# Fitting a helical minibinder to a pyridoxamine 5'-phosphate oxidase family protein

This site presents aromatic and aliphatic side chains on strands and helices, interspersed with charged and polar groups. A binder must cover the oily surface while leaving polar groups with partners or water. The target is a pyridoxamine 5'-phosphate oxidase family protein from Hyphomicrobiales, and the binder has three helices.

Target sequence: MNIREMTREECTAMLKSARLGRLGCVRDNRPYVVPIHFAFGDNFIFSFSLLGKKVEWMRVNPRVCLQVDDVGNVHGWKSVVVDGVFEDLPNAPALNPAAPAIDQQGAVSDHEREFAWSLLQKHANWWEPGSLNLGGTPVPAGSHLFYQIKIETISGRQAFR

Starting binder: MTEKEKKVEESIEFLESLKNQFKELAEKTGSKRFKRYYKAVKTLLENVKENKDDYEELLYAIQ

Folding the sequences together gives this model.
Amino acid sequence: MNIREMTREECTAMLKSARLGRLGCVRDNRPYVVPIHFAFGDNFIFSFSLLGKKVEWMRVNPRVCLQVDDVGNVHGWKSVVVDGVFEDLPNAPALNPAAPAIDQQGAVSDHEREFAWSLLQKHANWWEPGSLNLGGTPVPAGSHLFYQIKIETISGRQAFR
Amino acid sequence: MTEKEKKVEESIEFLESLKNQFKELAEKTGSKRFKRYYKAVKTLLENVKENKDDYEELLYAIQ
């Protein structure tokens, strides 16, 4: 069996084609590892989640890792590890109507202003809890979050025979 | 429909709403940020819809 380090291009190609990984987060020196569905784009991992322990932990310590593998070939495997930083989306002070940056040209990027406009149009509180009412029966509030991980490092190893 | 199946449909509705809003924002503004969000949410949504059983199992594993 031959083992080698993958190039950055090989790692990103694998991330682009994958949908499942193992997210590691840490609180008080205790690791917590769970599966996530994700999408890779540019220098980010995007995902969504129900609110819960993973999100609570990432909000306290945003340093995380994601492991993605391809082990379906009995003659080899690939494993990519991403280290990065969790960020809530949206995460912009410009969403507060009292904040002057929403009303100022040039003080906030066009992208931040556009995002603030989208959230205001939802009519919900500006922190989007993600809870949905299906079929008239109430569901617990605060059920979904869309988030990103800004990538700091990518590394991968490949084995084949 | 089980509670986990209901959560899968809730996740799909959440992602569809985000996809439509980010698509509209990207089209109206030309923003690279909203184009990036749109592409990501579209991929996440397609993956859930094509792999509902896998996503349901993932919800079961997150406690």

Every structure and outcome here comes from computation, not from experiment. Each mutant is compared with the parent, the best design up to that point.

## Mutant 1

What does R33I+R36F do in helix 2?

The predicted effect is strongly negative, and the mutant cannot be placed reliably on the target. Binder Arg33 has no regular partner, but Arg36 lies against target Asp42, Phe44 and Phe46. Removing a positive charge beside an aspartate may hurt, though neither substitution is tested alone.

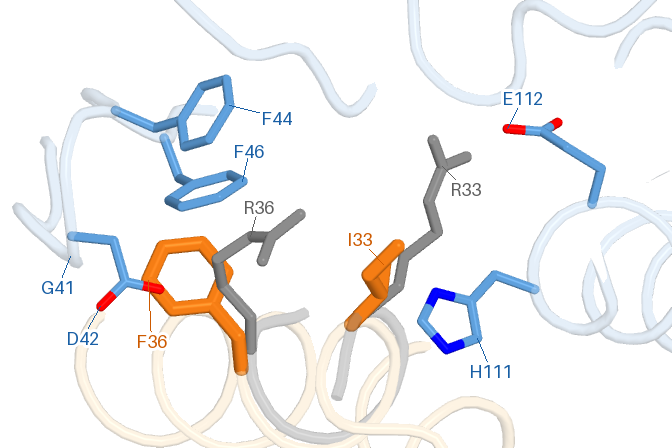
R36F and R33I, laid onto the parent's pose near target Asp42, Phe44 and Phe46, with old side chains gray, new ones orange and target residues blue. These views use one predicted model apiece and draw its polar contacts as dashes; only those that persist from model to model count as bonds in the text.

## Mutant 2

How does E10D+Y37V fare?

Its predicted effect is negative. Binder position 10 only grazes target His144 either way. In helix 2, binder Val37 keeps target Phe46 and Phe146 but loses the Leu89 contact that tyrosine makes, and the binder shifts. The shorter reach is a plausible cause.

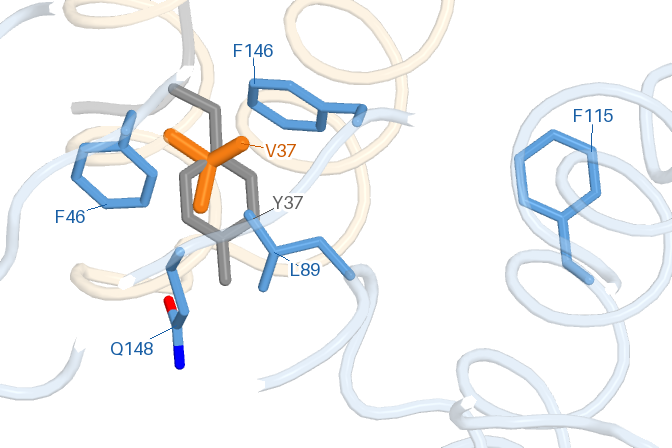
Y37V with target Phe46, Leu89 and Phe146.

## Mutant 3

What follows from L15M in helix 1?

The prediction is negative. Like leucine, methionine touches target Phe48, but its neighbors rearrange: binder Phe14 leaves target Leu145 and Phe146 for Phe48, which also gains binder Leu18 and Val41 and loses Val48. Branched leucine may organize this cluster better than flexible methionine.

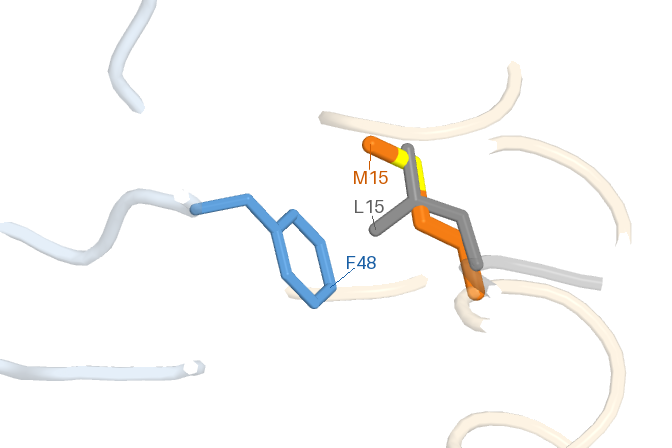
L15M beside target Phe48.

## Mutant 4

What happens with L44P in helix 2?

A large negative effect is predicted, with no dependable binding geometry. Binder Leu44 sits against target Phe38, Ala39, Ser47, Phe48 and Phe146. Proline has less reach and no backbone NH, so it probably disrupts both the packing and the helix.

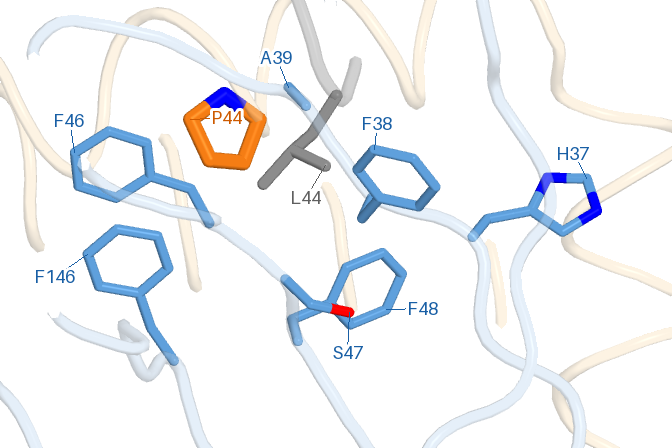
L44P among target Phe38, Ala39, Ser47, Phe48 and Phe146.

## Mutant 5

How does helix 1 respond to L15P+L25F?

The predicted effect is sharply negative, and the binder's placement becomes uncertain. In the parent, Leu15 touches target Phe48, while Leu25 has no consistent target contact. A proline within the helix is the likelier culprit, although the two are not separated.

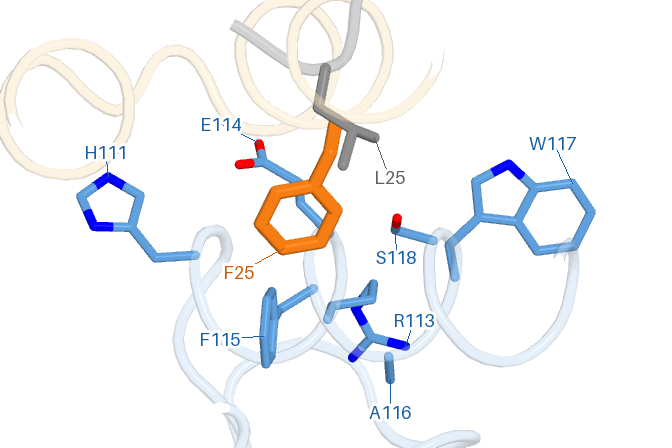
L25F, laid onto the parent's pose near target Phe115 and Ala116.

## Mutant 6

What comes of R33K+N47I in helix 2?

The predicted effect is positive, and this becomes the parent. Binder Lys33 merely brushes target Gln105, while Ile47 keeps asparagine's contact with target Arg19 and adds His37.

The binder shifts: its Asn51 and Asp54 lose their polar bonds to target Arg19, but in helix 3 its Tyr60 meets target Pro35, and its Ile62 meets target Phe48 and hydrogen-bonds to Ser49 through backbone. The new packing seems to outweigh the lost bonds.

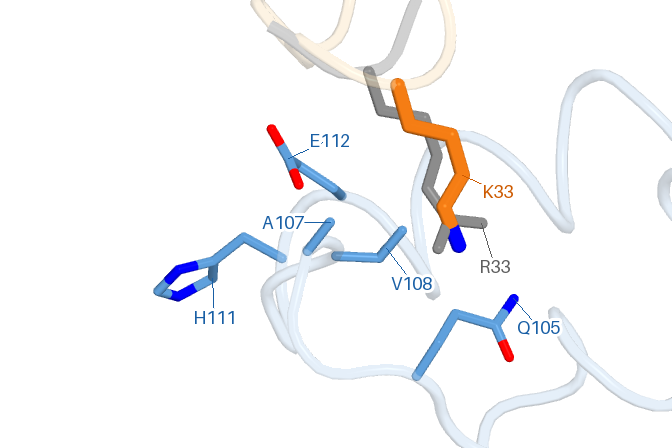
R33K near target Gln105 and Glu112.

## Mutant 7

What is the result of T2S+S11T+I47N+A61I?

The predicted effect is heavily negative. Binder position 2 stays clear of the target, Thr11 keeps serine's hydrogen bond to target His144, and Ile61 firms up contact with target Pro35. Binder Asn47 gives up target His37, and the new Tyr60–Pro35 and Ile62–Phe48 packing disappears, as does the salt bridge from binder Arg36 to target Asp42. The reversion at 47 may contribute.

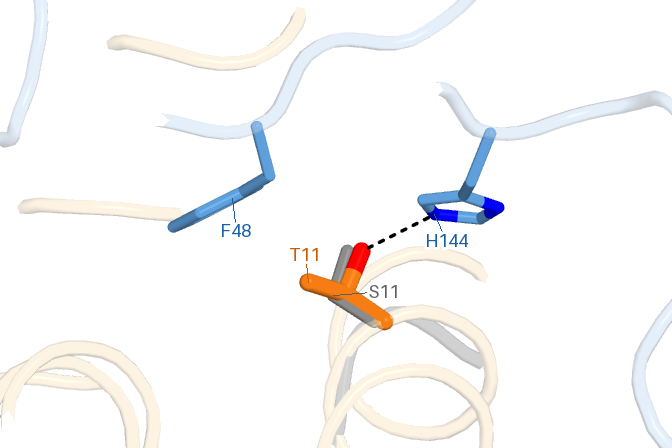
S11T by target Phe48 and His144, with the parent laid onto the new pose.

## Mutant 8

Where does S11A+F14Y+V41A+I62L lead?

It leads to a large negative predicted effect. Binder Ala11 cannot hydrogen-bond to target His144, and Ala41 hardly reaches target Phe146. Binder Tyr14 bonds to the backbone of both but loses target Phe48. Binder Leu62 trades target Phe48, Ser49 and Leu50 for Pro35. Any of these losses could matter.

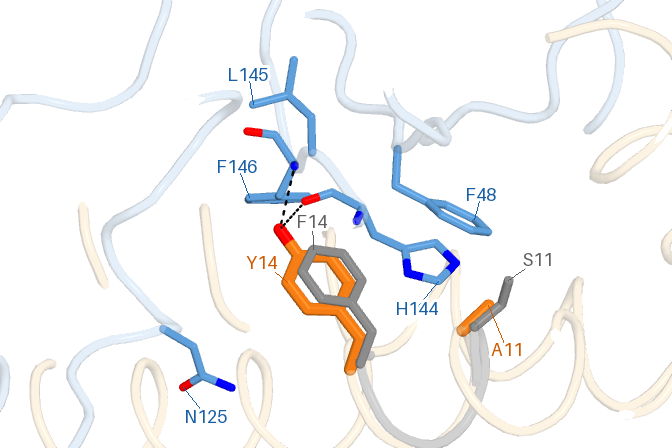
F14Y and S11A with target Phe48, His144, Leu145 and Phe146.

## Mutant 9

What does I47S change?

The predicted effect is negative. Serine still touches target Arg19 but not His37. The binder shifts, and its Tyr60 and Ile62 lose their contacts with target Pro35 and Phe48. Asparagine gives much the same picture, suggesting that a bulky nonpolar residue at 47 helps seat helix 3.

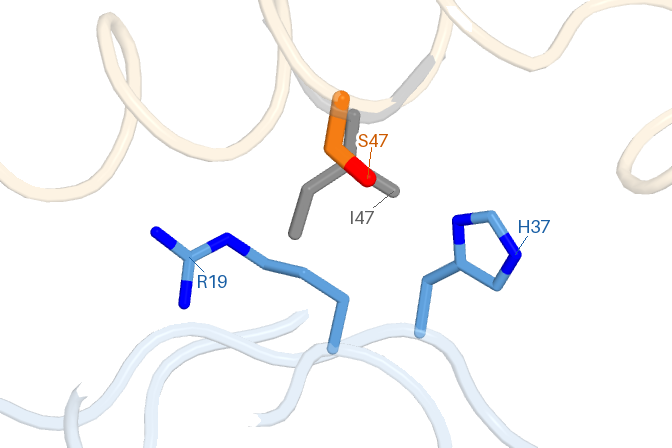
I47S by target Arg19 and His37, with the parent laid onto the new pose.

## Mutant 10

How does Q21G in helix 1 compare?

The prediction is positive, making this the new parent. Binder Gln21 has no lasting target contact, while glycine comes just within reach of target Leu119 and Trp126. Glycine usually destabilizes helices, but here the missing side chain may allow a closer approach.

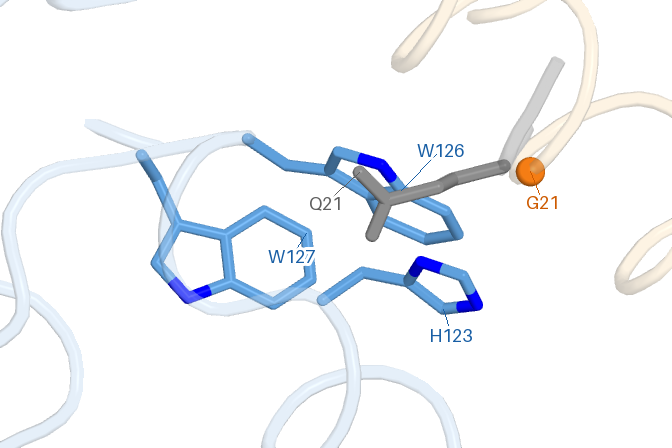
Q21G near target His123, Trp126 and Trp127.

## Mutant 11

What about S11T+F14Y+F34Y+R36H?

Together they have a negative predicted effect. Binder Thr11 keeps serine's contacts. Binder Tyr14 bonds to the backbone of target Phe146 but sheds packing with Phe48, Leu145 and Phe146. Binder Tyr34 swaps target Leu95 and Ala116 for a hydrogen bond to Glu112. Binder His36 replaces the salt bridge to target Asp42 with a hydrogen bond and loses Phe44 and Phe46. The new polar bonds apparently do not repay the lost packing.

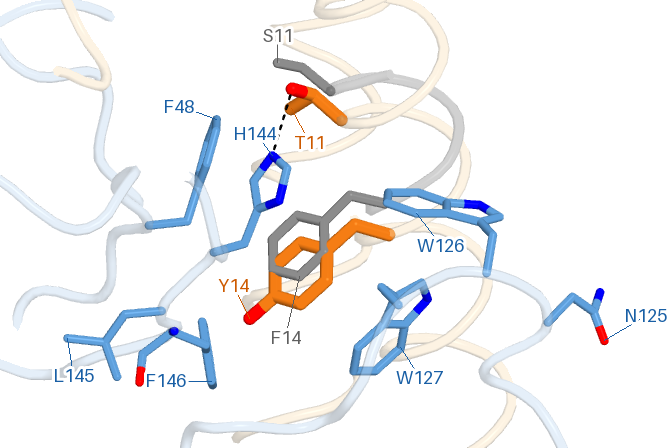
F14Y and S11T with target Phe48, Trp126, His144 and Phe146.

## Mutant 12

How does F34Y+Y37N+Y60K+A61E turn out?

The predicted effect is strongly negative. Binder Tyr34 turns to target Asn91, and Asn37 keeps target Phe146 but loses Phe46 and Pro90. Binder Lys60 and Glu61 both lose touch with the target, leaving its Pro35 without either partner. Polar replacements probably suit these nonpolar patches poorly.

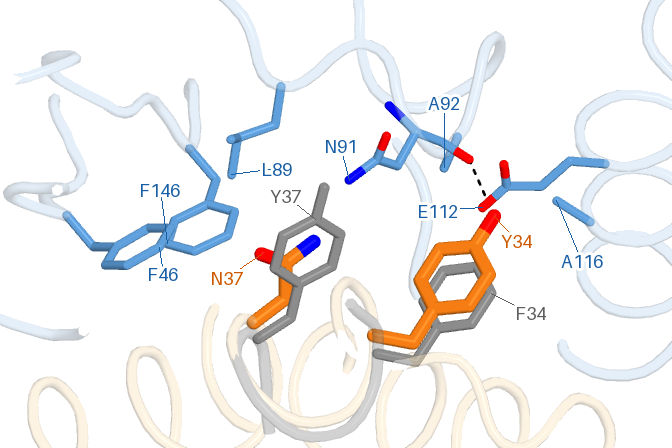
Y37N and F34Y with target Phe46, Asn91, Ala116 and Phe146.

## Mutant 13

What does S11T+E13A do in helix 1?

A negative effect is predicted. Binder Thr11 retains the bond to target His144, and Ala13 touches target Leu134, where glutamate has no partner. However, binder Phe14 loses target Phe48, and binder Leu18 loses target Trp126. The cost may lie with these neighbors.

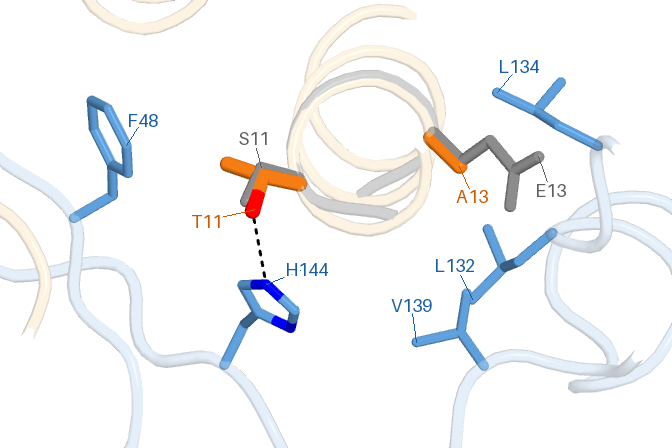
S11T and E13A near target Phe48, Leu134 and His144, with the parent laid onto the new pose.

## Mutant 14

What is the outcome of E13A+S17G+F34Y+A61I?

The predicted effect is positive, and all four carry forward. Binder Ala13 rests on target Trp126, and Gly17 lightly touches target His123 and Trp126. Binder Ile61 turns alanine's glancing contacts into packing on target Pro35, Ile36 and His37. Binder Tyr34 makes less contact than phenylalanine, only skimming target Ala116.

Binder Asn20 and Glu24 also engage target His123, and binder Leu25 meets target Phe115. Small side chains may let helix 1 settle closer, but no single substitution can take the credit.

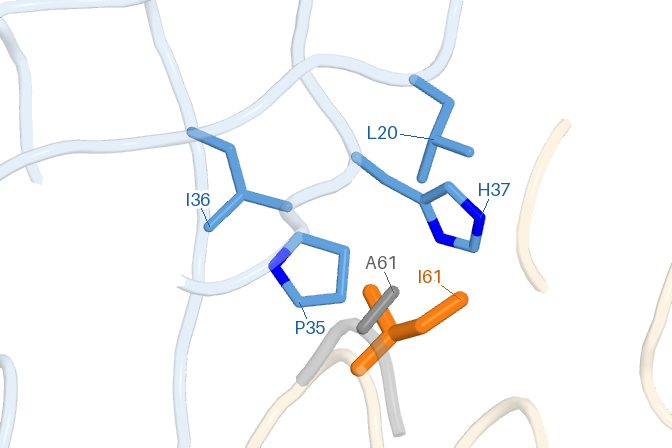
A61I with target Pro35, Ile36 and His37.

## Mutant 15

What does S11T do by itself?

Its predicted effect is negative. Threonine keeps the hydrogen bond to target His144 and adds contact with target Phe48, which binder Phe14 loses. Binder Lys28 also ends up near the like-charged target Lys122. The extra methyl may crowd the aromatic cluster; every mutant carrying it falls below its parent.

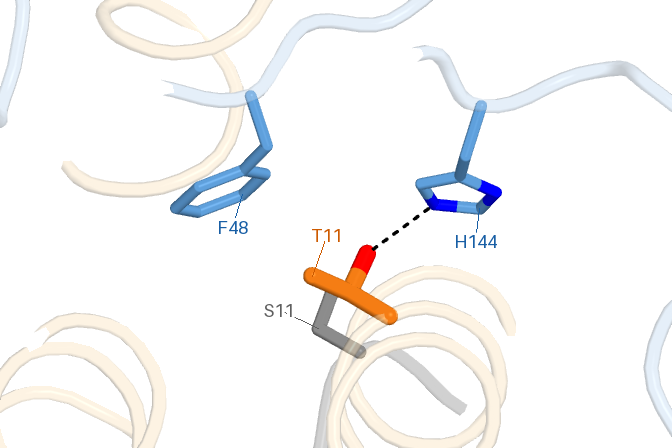
S11T beside target Phe48 and His144.

## Mutant 16

How does L18W+L44I perform?

The predicted effect is large and negative. Binder Trp18 spreads beyond leucine's footprint, onto target Phe48, Trp126, His144 and Leu145, while binder Ile44 loses target Phe38, Ala39 and Phe48. Binder Lys7 and Ser11 let go of target Leu50 and His144, respectively. Either tryptophan's bulk or isoleucine's different branching could disturb the fit.

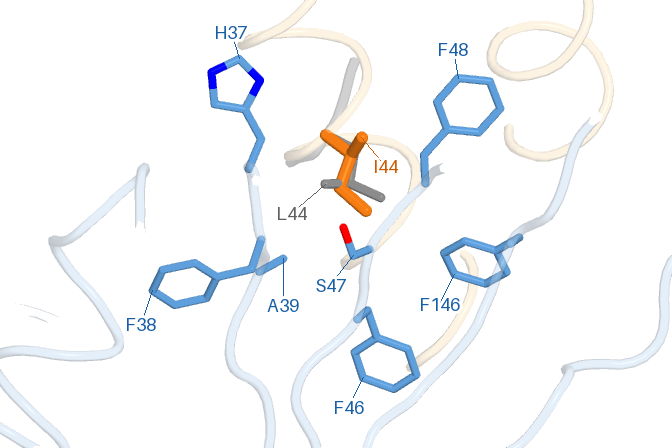
L44I among target Phe38, Ala39, Phe46, Phe48 and Phe146.

## Mutant 17

What happens with A40I in helix 2?

The prediction is strongly negative. Isoleucine keeps alanine's contact with target Phe46 and adds Ala39 and Phe146. Yet in helix 1, binder Lys7 loses target Leu50, and binder Ser11 no longer packs against target His144. The larger side chain may act as a wedge.

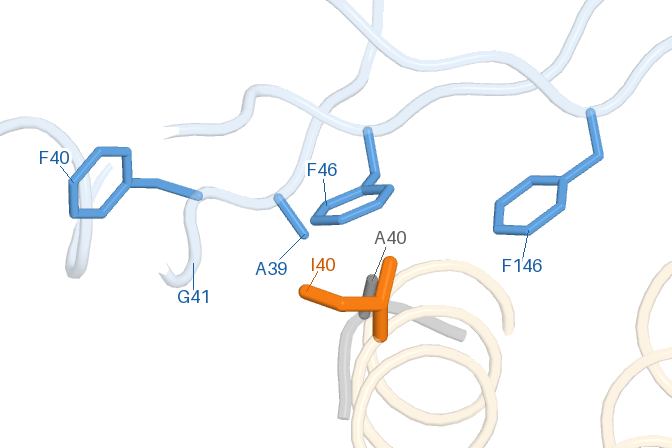
A40I with target Ala39, Phe46 and Phe146.

## What this target wants from a binder

The best design is mutant 14, which carries E13A+S17G+Q21G+R33K+F34Y+N47I+A61I. Its modelled interface is confident, and the predicted effect relative to the start is strongly positive.

Final binder: MTEKEKKVEESIAFLEGLKNGFKELAEKTGSKKYKRYYKAVKTLLEIVKENKDDYEELLYIIQ

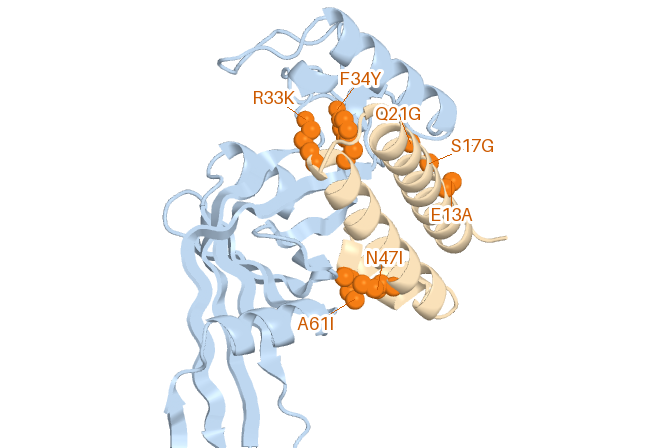
The final complex, with the target pale blue, the binder pale orange and side chains that differ from the start as orange spheres.

The predictions favor a closely fitted nonpolar core over target Phe46, Phe48 and Phe146: phenylalanine at binder position 14, leucine at 15, 18 and 44, tyrosine at 37, valine at 41 and a small alanine at 40. Beside it, they favor isoleucine at binder positions 47, 61 and 62, covering target His37, Pro35 and Leu50.

Facing target Leu119, His123 and Trp126, they favor tiny side chains at binder positions 13, 17 and 21. The favored polar anchors are binder Ser11 at target His144 and binder Arg36 at target Asp42. Single substitutions support the choices at binder positions 11, 15, 21, 40, 44 and 47; the others rest on contacts and combined changes.

The predictions disfavor proline within the helices, extra bulk at binder positions 11 and 40, and polar replacements at 37, 47, 60 and 61. An added contact is no help if it costs the neighbors theirs.